The target was an archaeal histone, a small DNA-packaging protein. The site was a mostly helical surface, rich in glutamate, with a few hydrophobic side chains among the charges.

Target sequence: MVELPIAAVDRIIRKAGGQRVSENAAEELAEILEEKGLEIASEAAELSEHAGRKTVRDEDIRLADRRK

The binder was an antibody Fv, with its heavy chain (HC) and light chain (LC) each numbered sequentially.

Starting sequences: VH: QVQLQQSGAELMKPGASVKISCKATGYTFTRRNMAWVKQRPGHGLEWIGEIDPGNGYTNYNEKFKGKATFTADTSSNTAYMQLSSLTSEDSAVYYCARLSPSGRYMAYWGQGTTLTVSS VL: DIQMTQTTSSLSASLGDRVTISCRASQDISKYLNWYQQKPDGTVKLLIYYARILASGVPSRFSGSGSGTDYSLTISNLEQEDIATYFCQQRYGYTATFGGGTKLEIK

Predicted structure:
């Protein structure tokens, strides 16, 4: 079960190419994005912990993303 | 509700071949790779390889090339592993496991199929 | 091939204890390290992926840590249902390899 709303992912696909979007295409991209998002978020959470913080900040996300 | 249902236990003689099945439900079969894993008594888990049911591509552990052959039937949503030229070293429990979208982890596992090879 | 080592093959602990199971890779695997639980009846399930992300439905008393070559699984407040063998597994490249497993017994 994905956390990302399928409709939002559908809009991303449409923005990227203006193409028609199959029902399954948005679901597939949502699963891929969620998995990638969890990896980045997990890395960012670890960065915040090492900094002695209990709050993940945008800087943690940026650093986690750039290291990938 | 992803579910992987494997075929039943097999008792085989040396030199024979066996085909173990793994029927997938609860997801689109062609969109995720299926891995196969071996476990001998007293030994850990050993990755045999995997198949992409969407295009038939396979990736085998070098140790199992020539021993294991993977196929997938998209009309029945069933993955198969054939083991050839059986020896007592092939006696094990075999699992199928569905990989995540990235292929980085085995998200769901079948119940296991016990293969006994005896003379 | 990337070899995965679990030096402790068997571990005994009491209910309520906190235990840590170690796993070492023969090279840097960039946190592409998973943990699986195999119950005595043979059923296998994913516990943790990407070193520290809990799989759906896994109790929060399970946690993972590590980076580079050294990883660990920590189980706090042991319960009877935690009797199992725990396997680490890498999927950094195109092949996958498992550690030898650590059997957890509760006395």

All structures and outcomes were computed, and none was confirmed by experiment. Binder residues are labelled HC or LC below, and unlabelled residues belong to the histone.

In the starting model, HC Arg31 and HC Arg32 sat at the Glu28 end of the site, and CDR-H3 gathered around Glu35. The light chain covered the stretch from Leu38 to Glu49 and also reached Lys68.

## Candidate 1

LC Arg52 in CDR-L2, which lay against Glu46 and formed a salt bridge with Glu49, was mutated to Lys. Once this mutation was introduced, the Fv became a weaker predicted binder, and the starting design remained the running best. The variant could not be placed reliably. Since the charge was conserved, arginine's reach or its broad guanidinium group probably mattered.

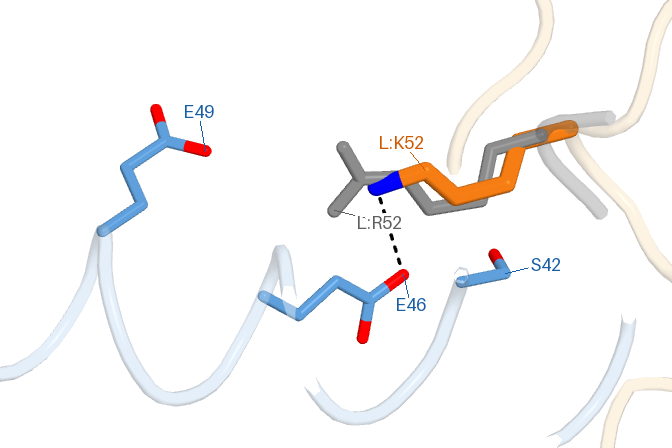
LC Arg52 to Lys, with the old side chain in gray, the new one in orange, and histone Ser42, Glu46 and Glu49 in blue. These views use one predicted model apiece and draw its polar contacts as dashes; a bond that most other predictions lack is treated as absent in the text.

## Candidate 2

HC Ser102 in CDR-H3, hydrogen-bonded to Glu35 through both backbone and side chain, was mutated to Val. The modeled complex suggested tighter binding, and this candidate became the running best. The valine kept the backbone bond and nestled against Ile32, Glu35 and Lys36, while LC Tyr32 gained packing and a hydrogen bond with Glu39. A branched side chain may have seated the loop better on the helix.

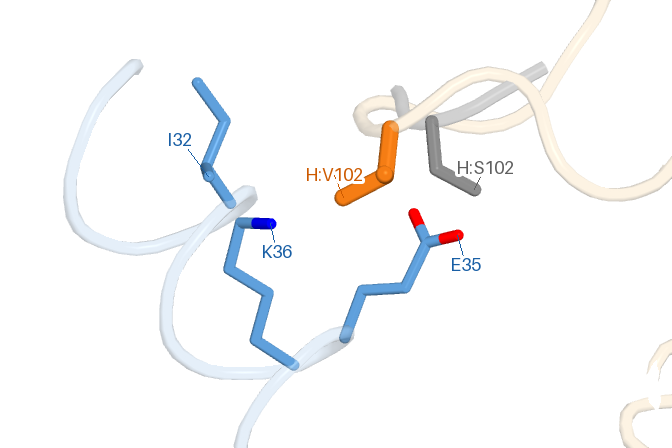
HC Ser102 to Val, with histone Ile32, Glu35 and Lys36.

## Candidate 3

HC Arg31 in CDR-H1, now salt-bridged to Glu27, Glu28 and Glu31, was mutated to Asn. As a result, some predicted affinity was lost. The asparagine only grazed Glu28, presumably being too short, and lacking the charge, to engage this acidic cluster.

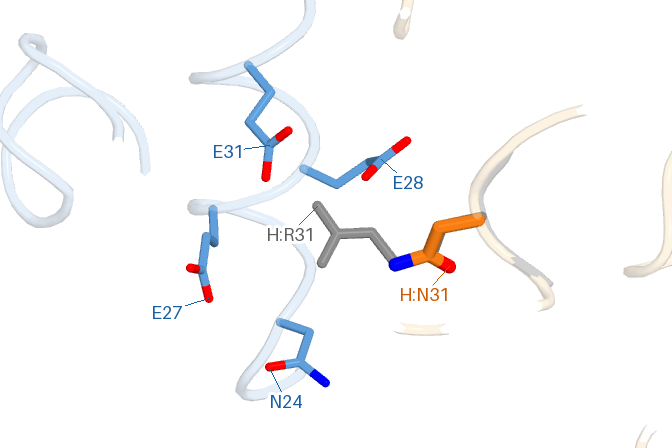
HC Arg31 to Asn, with histone Asn24, Glu27, Glu28 and Glu31.

## Candidate 4

LC Arg52 was mutated to Asn. In the running best, the arginine bonded to the Ser42 backbone as well as contacting Glu46 and Glu49. The variant's computed affinity was far lower. No dependable pose emerged, but a short, neutral amide would be unlikely to span the same residues.

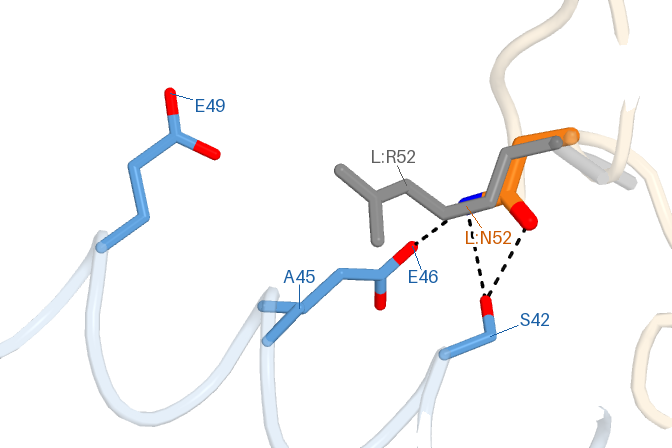
LC Arg52 to Asn, with histone Ser42, Ala45, Glu46 and Glu49.

## Candidate 5

LC Tyr32 in CDR-L1, which rested on Glu39 and hydrogen-bonded to it and to Lys68, was mutated to Trp. With this change, predicted affinity fell steeply. The binding geometry was left uncertain. The indole lacks tyrosine's hydroxyl and may also have been too bulky.

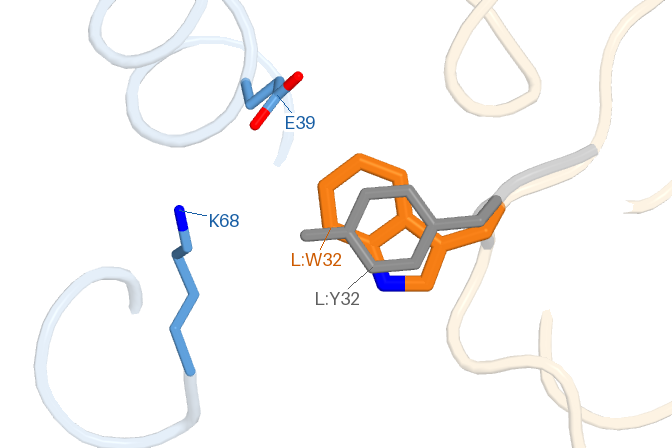
LC Tyr32 to Trp, with histone Glu39 and Lys68.

## Candidate 6

HC Val102, in contact with Ile32, Glu35 and Lys36, was mutated to Thr. Once threonine was introduced, predicted binding was neither clearly tighter nor weaker, and valine was retained. The threonine kept the backbone bond and packing at Glu35 and added a side-chain hydrogen bond there, but no longer packed against Ile32 or Lys36. The polar contact may have offset that loss, or the shared β-branched shape may have been what counted.

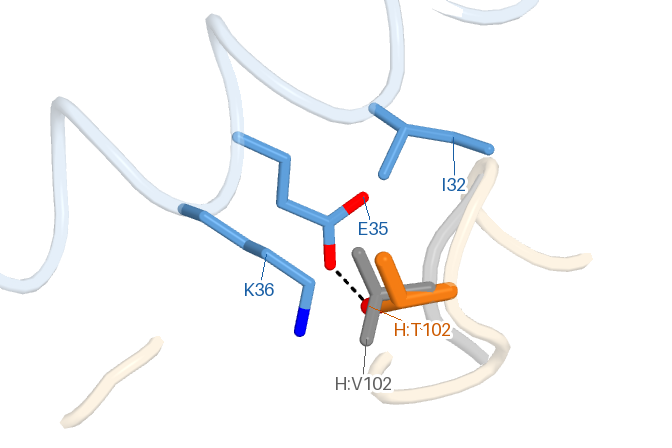
HC Val102 to Thr, with histone Ile32, Glu35 and Lys36.

## Candidate 7

LC Lys31 to Asp was combined with LC Tyr50 to Trp. The lysine had formed salt bridges with Glu43 and Glu46, and the tyrosine had lain against Glu39. Modeling suggested that the pair greatly loosened binding, and it gave no trustworthy pose. Repulsion between aspartate and the glutamates was a plausible cause, although the larger ring could also have contributed.

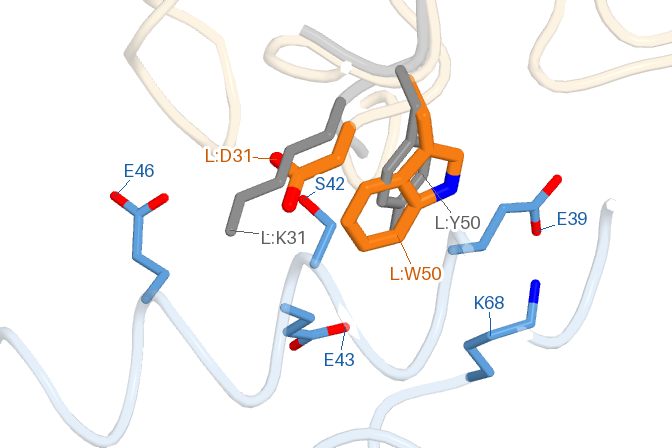
LC Tyr50 to Trp and LC Lys31 to Asp, with histone Glu39, Ser42, Glu43, Glu46 and Lys68.

## Candidate 8

HC Gly103 to Pro was paired with the framework mutation LC Tyr49 to Arg. The original residues had only brushed Glu35 and Leu38, respectively. Together, the mutations cost predicted affinity. The arginine formed a salt bridge with Glu35, and HC Tyr105 gained a hydrogen bond to it, but the proline made no lasting contact. HC Ser100 and the HC Val102 backbone lost their bonds to Glu35, and HC Pro101 left Ile32. Either mutation might have disturbed the loop enough to outweigh the new ion pair.

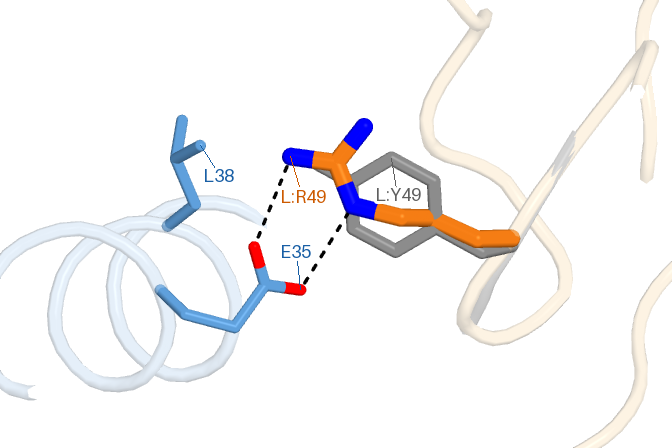
LC Tyr49 to Arg, with histone Glu35 and Leu38.

## Candidate 9

HC Tyr105 in CDR-H3, which leaned on Glu35, was mutated to Phe. This variant's predicted affinity was higher, and it became the running best, carrying HC Val102 with it. The ring still leaned on Glu35, so the contacts did not explain the gain. Removing the hydroxyl may have avoided the cost of partly burying a polar group.

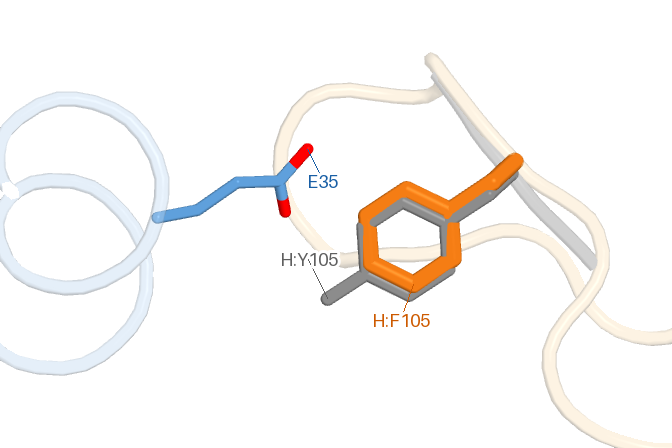
HC Tyr105 to Phe, with histone Glu35.

## Candidate 10

HC Phe105 to Lys replaced that ring beside Glu35 with a flexible, positive side chain. Where this mutation was made, computed affinity slipped. Despite its complementary charge, the lysine found no stable partner, suggesting that ring packing was more useful here.

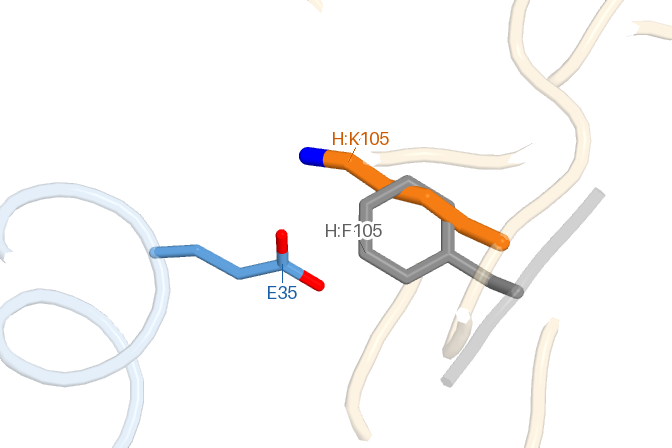
HC Phe105 to Lys, with histone Glu35.

## Candidate 11

HC Ser100 to Lys was combined with LC Tyr50 to Glu. The serine had hydrogen-bonded to Glu35, and the tyrosine had covered Glu39. Once both were introduced, the Fv became a much weaker predicted binder, with no well-defined pose. Lysine may have crowded a snug position, and glutamate may have been repelled by the acidic helix, but the effects could not be separated.

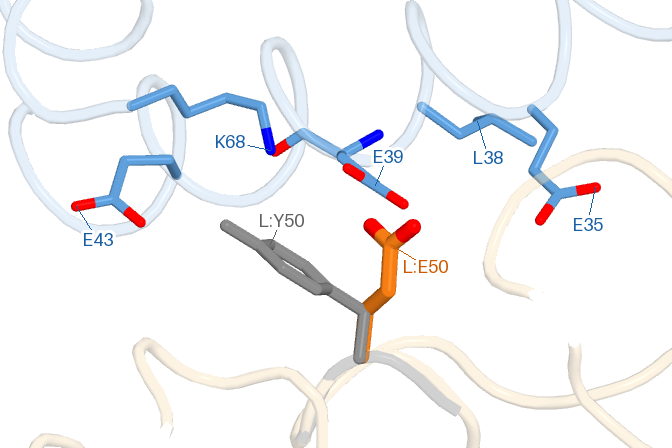
LC Tyr50 to Glu, laid onto the earlier design's pose, with histone Glu35, Leu38, Glu39, Glu43 and Lys68.

## Candidate 12

HC Val102 to Ser restored the starting residue where valine had touched Ile32, Glu35 and Lys36. The modeled complex suggested looser binding. The serine hydrogen-bonded to Glu35 without supplying valine's packing, and LC Tyr32 lost its hold on Glu39. Because threonine had been tolerated, the missing branch was a likelier cause than the added hydroxyl.

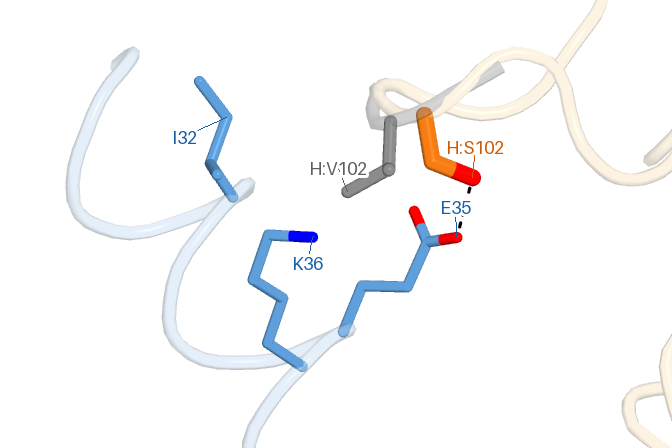
HC Val102 to Ser, with histone Ile32, Glu35 and Lys36.

## Candidate 13

LC Tyr32, a hydrogen-bond partner of Glu39 and Lys68, was mutated to Asp. As a result, a great deal of predicted affinity was lost. The aspartate made no persistent contact, although HC Arg104 picked up a salt bridge with Glu39. Charge repulsion probably contributed, and the earlier tryptophan result suggested that tyrosine's particular fit mattered too.

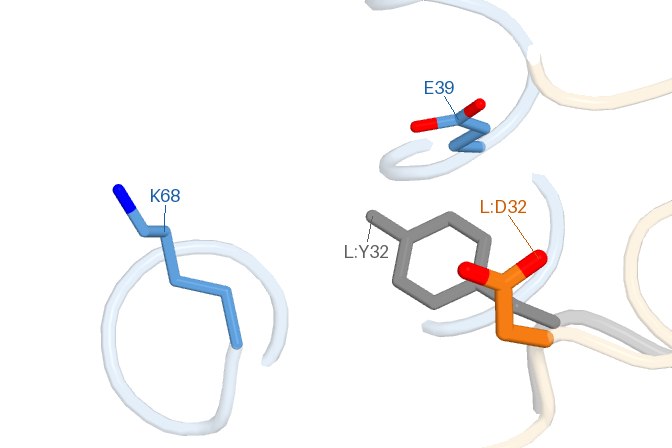
LC Tyr32 to Asp, with histone Glu39 and Lys68.

## Candidate 14

HC Arg31, which paired with Glu27, Glu28 and Glu31, was mutated to Met. The variant's computed affinity was lower than that of the running best. Methionine preserved the packing against Glu28 but formed no salt bridges, and LC Lys31 stopped packing against Glu43. Taken with the asparagine result, this implied that length could not substitute for positive charge.

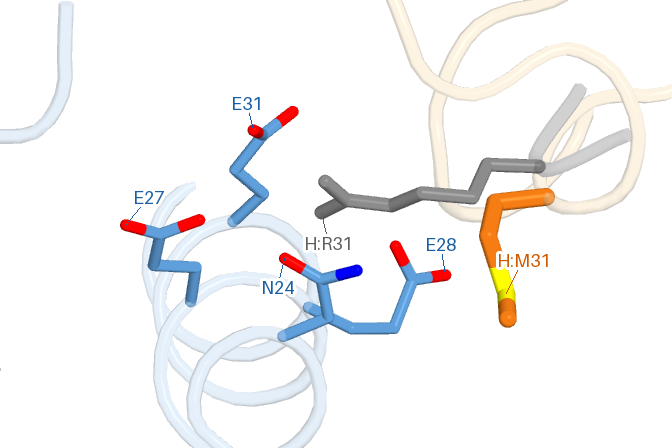
HC Arg31 to Met, with histone Asn24, Glu27, Glu28 and Glu31.

## Candidate 15

HC Val102 to Ser was combined with LC Tyr50 to Phe. The valine had contacted Ile32, Glu35 and Lys36, and the tyrosine Glu39. With both changes made, predicted affinity dropped sharply. The serine again bonded to Glu35 and the phenylalanine lay against Glu39 and Glu43, while HC Arg31 lost its bridge to Glu27 and LC Tyr32 its packing against Glu39. The drop exceeded that for serine alone, suggesting that the LC Tyr50 hydroxyl helped, at least in this setting, although the contacts did not show how.

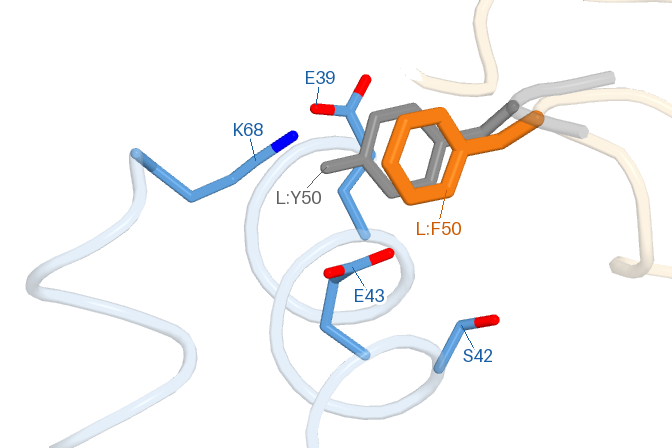
LC Tyr50 to Phe, with histone Glu39, Ser42, Glu43 and Lys68.

## Candidate 16

HC Phe105, whose ring rested on Glu35, was mutated to Ser. Once serine was introduced, the Fv was predicted to bind more weakly. The small side chain had no consistent contact. HC Pro101 shifted from Glu31 to Glu35, the HC Gly103 backbone bonded to Glu35, and LC Arg52 lost its bond to Ser42. As with lysine, removal of the ring was the likely cause.

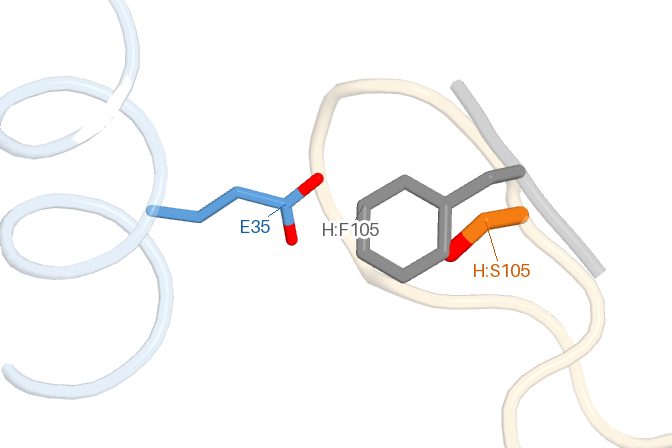
HC Phe105 to Ser, with histone Glu35.

## Candidate 17

HC Pro101 in CDR-H3, which sat against Glu31 and Ile32, was mutated to Arg. The modeled complex suggested much looser binding. Yet the arginine kept those contacts and added a salt bridge with Glu28 and a backbone bond to Glu35, so the contacts did not account for the result. Proline's rigidity may have been holding the loop in shape.

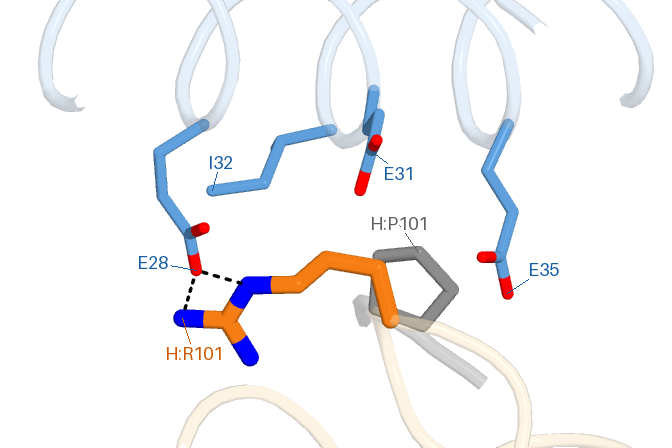
HC Pro101 to Arg, with histone Glu28, Glu31, Ile32 and Glu35.

## Candidate 18

HC Gly103 to Arg was paired with LC Tyr49 to Phe, replacing residues in marginal contact with Glu35 and Leu38, respectively. As a result, predicted affinity was gained, and this candidate became the running best. The arginine made a backbone bond to Glu35 and a salt bridge with Glu39, though it lay near the like charge of Lys68. The phenylalanine settled against Leu38. HC Pro101 moved from Glu31 and Ile32 to Glu35, and LC Tyr32 lost its hydrogen bond to Glu39. The ion pair, the hydrophobic contact or both could have produced the gain.

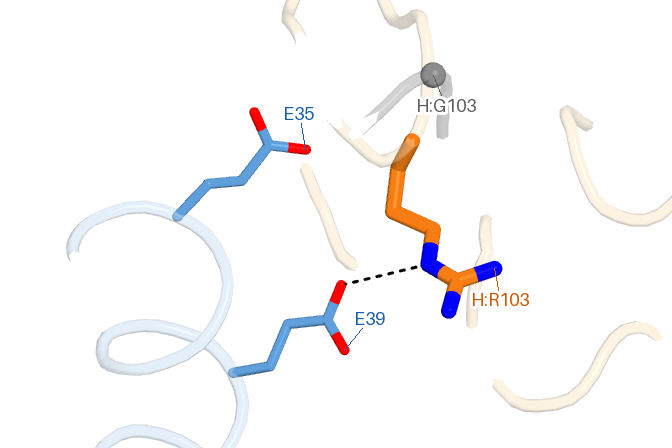
HC Gly103 to Arg, with histone Glu35 and Glu39.

## The resulting design

Candidate 18 was the overall best, carrying HC Ser102 to Val, HC Gly103 to Arg, HC Tyr105 to Phe and LC Tyr49 to Phe. Its predicted binding was far better than that of the starting design, and its interface was modeled with moderate confidence.

Final sequences: VH: QVQLQQSGAELMKPGASVKISCKATGYTFTRRNMAWVKQRPGHGLEWIGEIDPGNGYTNYNEKFKGKATFTADTSSNTAYMQLSSLTSEDSAVYYCARLSPVRRFMAYWGQGTTLTVSS VL: DIQMTQTTSSLSASLGDRVTISCRASQDISKYLNWYQQKPDGTVKLLIFYARILASGVPSRFSGSGSGTDYSLTISNLEQEDIATYFCQQRYGYTATFGGGTKLEIK

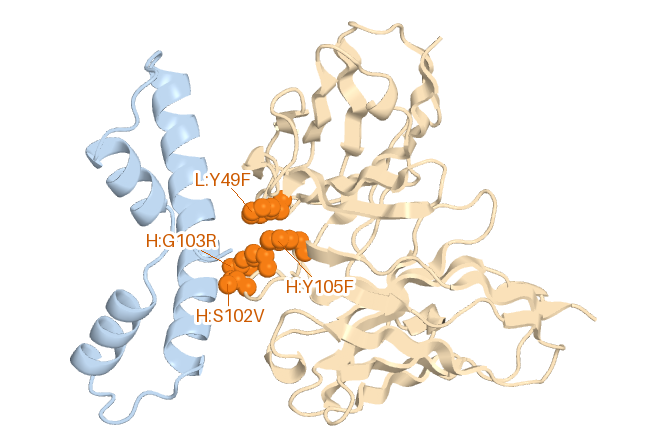
The whole final complex, with the histone in pale blue, the binder in pale orange and the side chains that differ from the start as orange spheres.

## What the predictions favored

The predictions favored long, positive side chains at both ends of the acidic site. HC Arg31 and HC Arg32 engaged the cluster of Glu27, Glu28 and Glu31, while LC Lys31 paired with Glu43 and Glu46. LC Arg52 bridged to Glu49, and even lysine was a poorer substitute there.

Around Glu35, shape appeared to count for more than charge. The preferred loop had a small hydrogen-bond donor at HC 100, proline at HC 101, a β-branched residue at HC 102 and phenylalanine at HC 105. Arginine at HC 103, facing Glu39, and phenylalanine at LC 49, joining LC Ile53 on Leu38, were supported only as a pair. Tyrosine remained preferred at LC 32 and LC 50, although LC Tyr32 was not among the final model's main contacts and LC Tyr50 was never mutated alone.

The predictions argued against neutralizing the outer arginines, placing acidic residues opposite the glutamates, enlarging the light-chain tyrosines to tryptophan and removing the ring at HC 105. They also disfavored adding positive charge at the expense of the proline or aromatic ring in CDR-H3, even against so acidic a surface.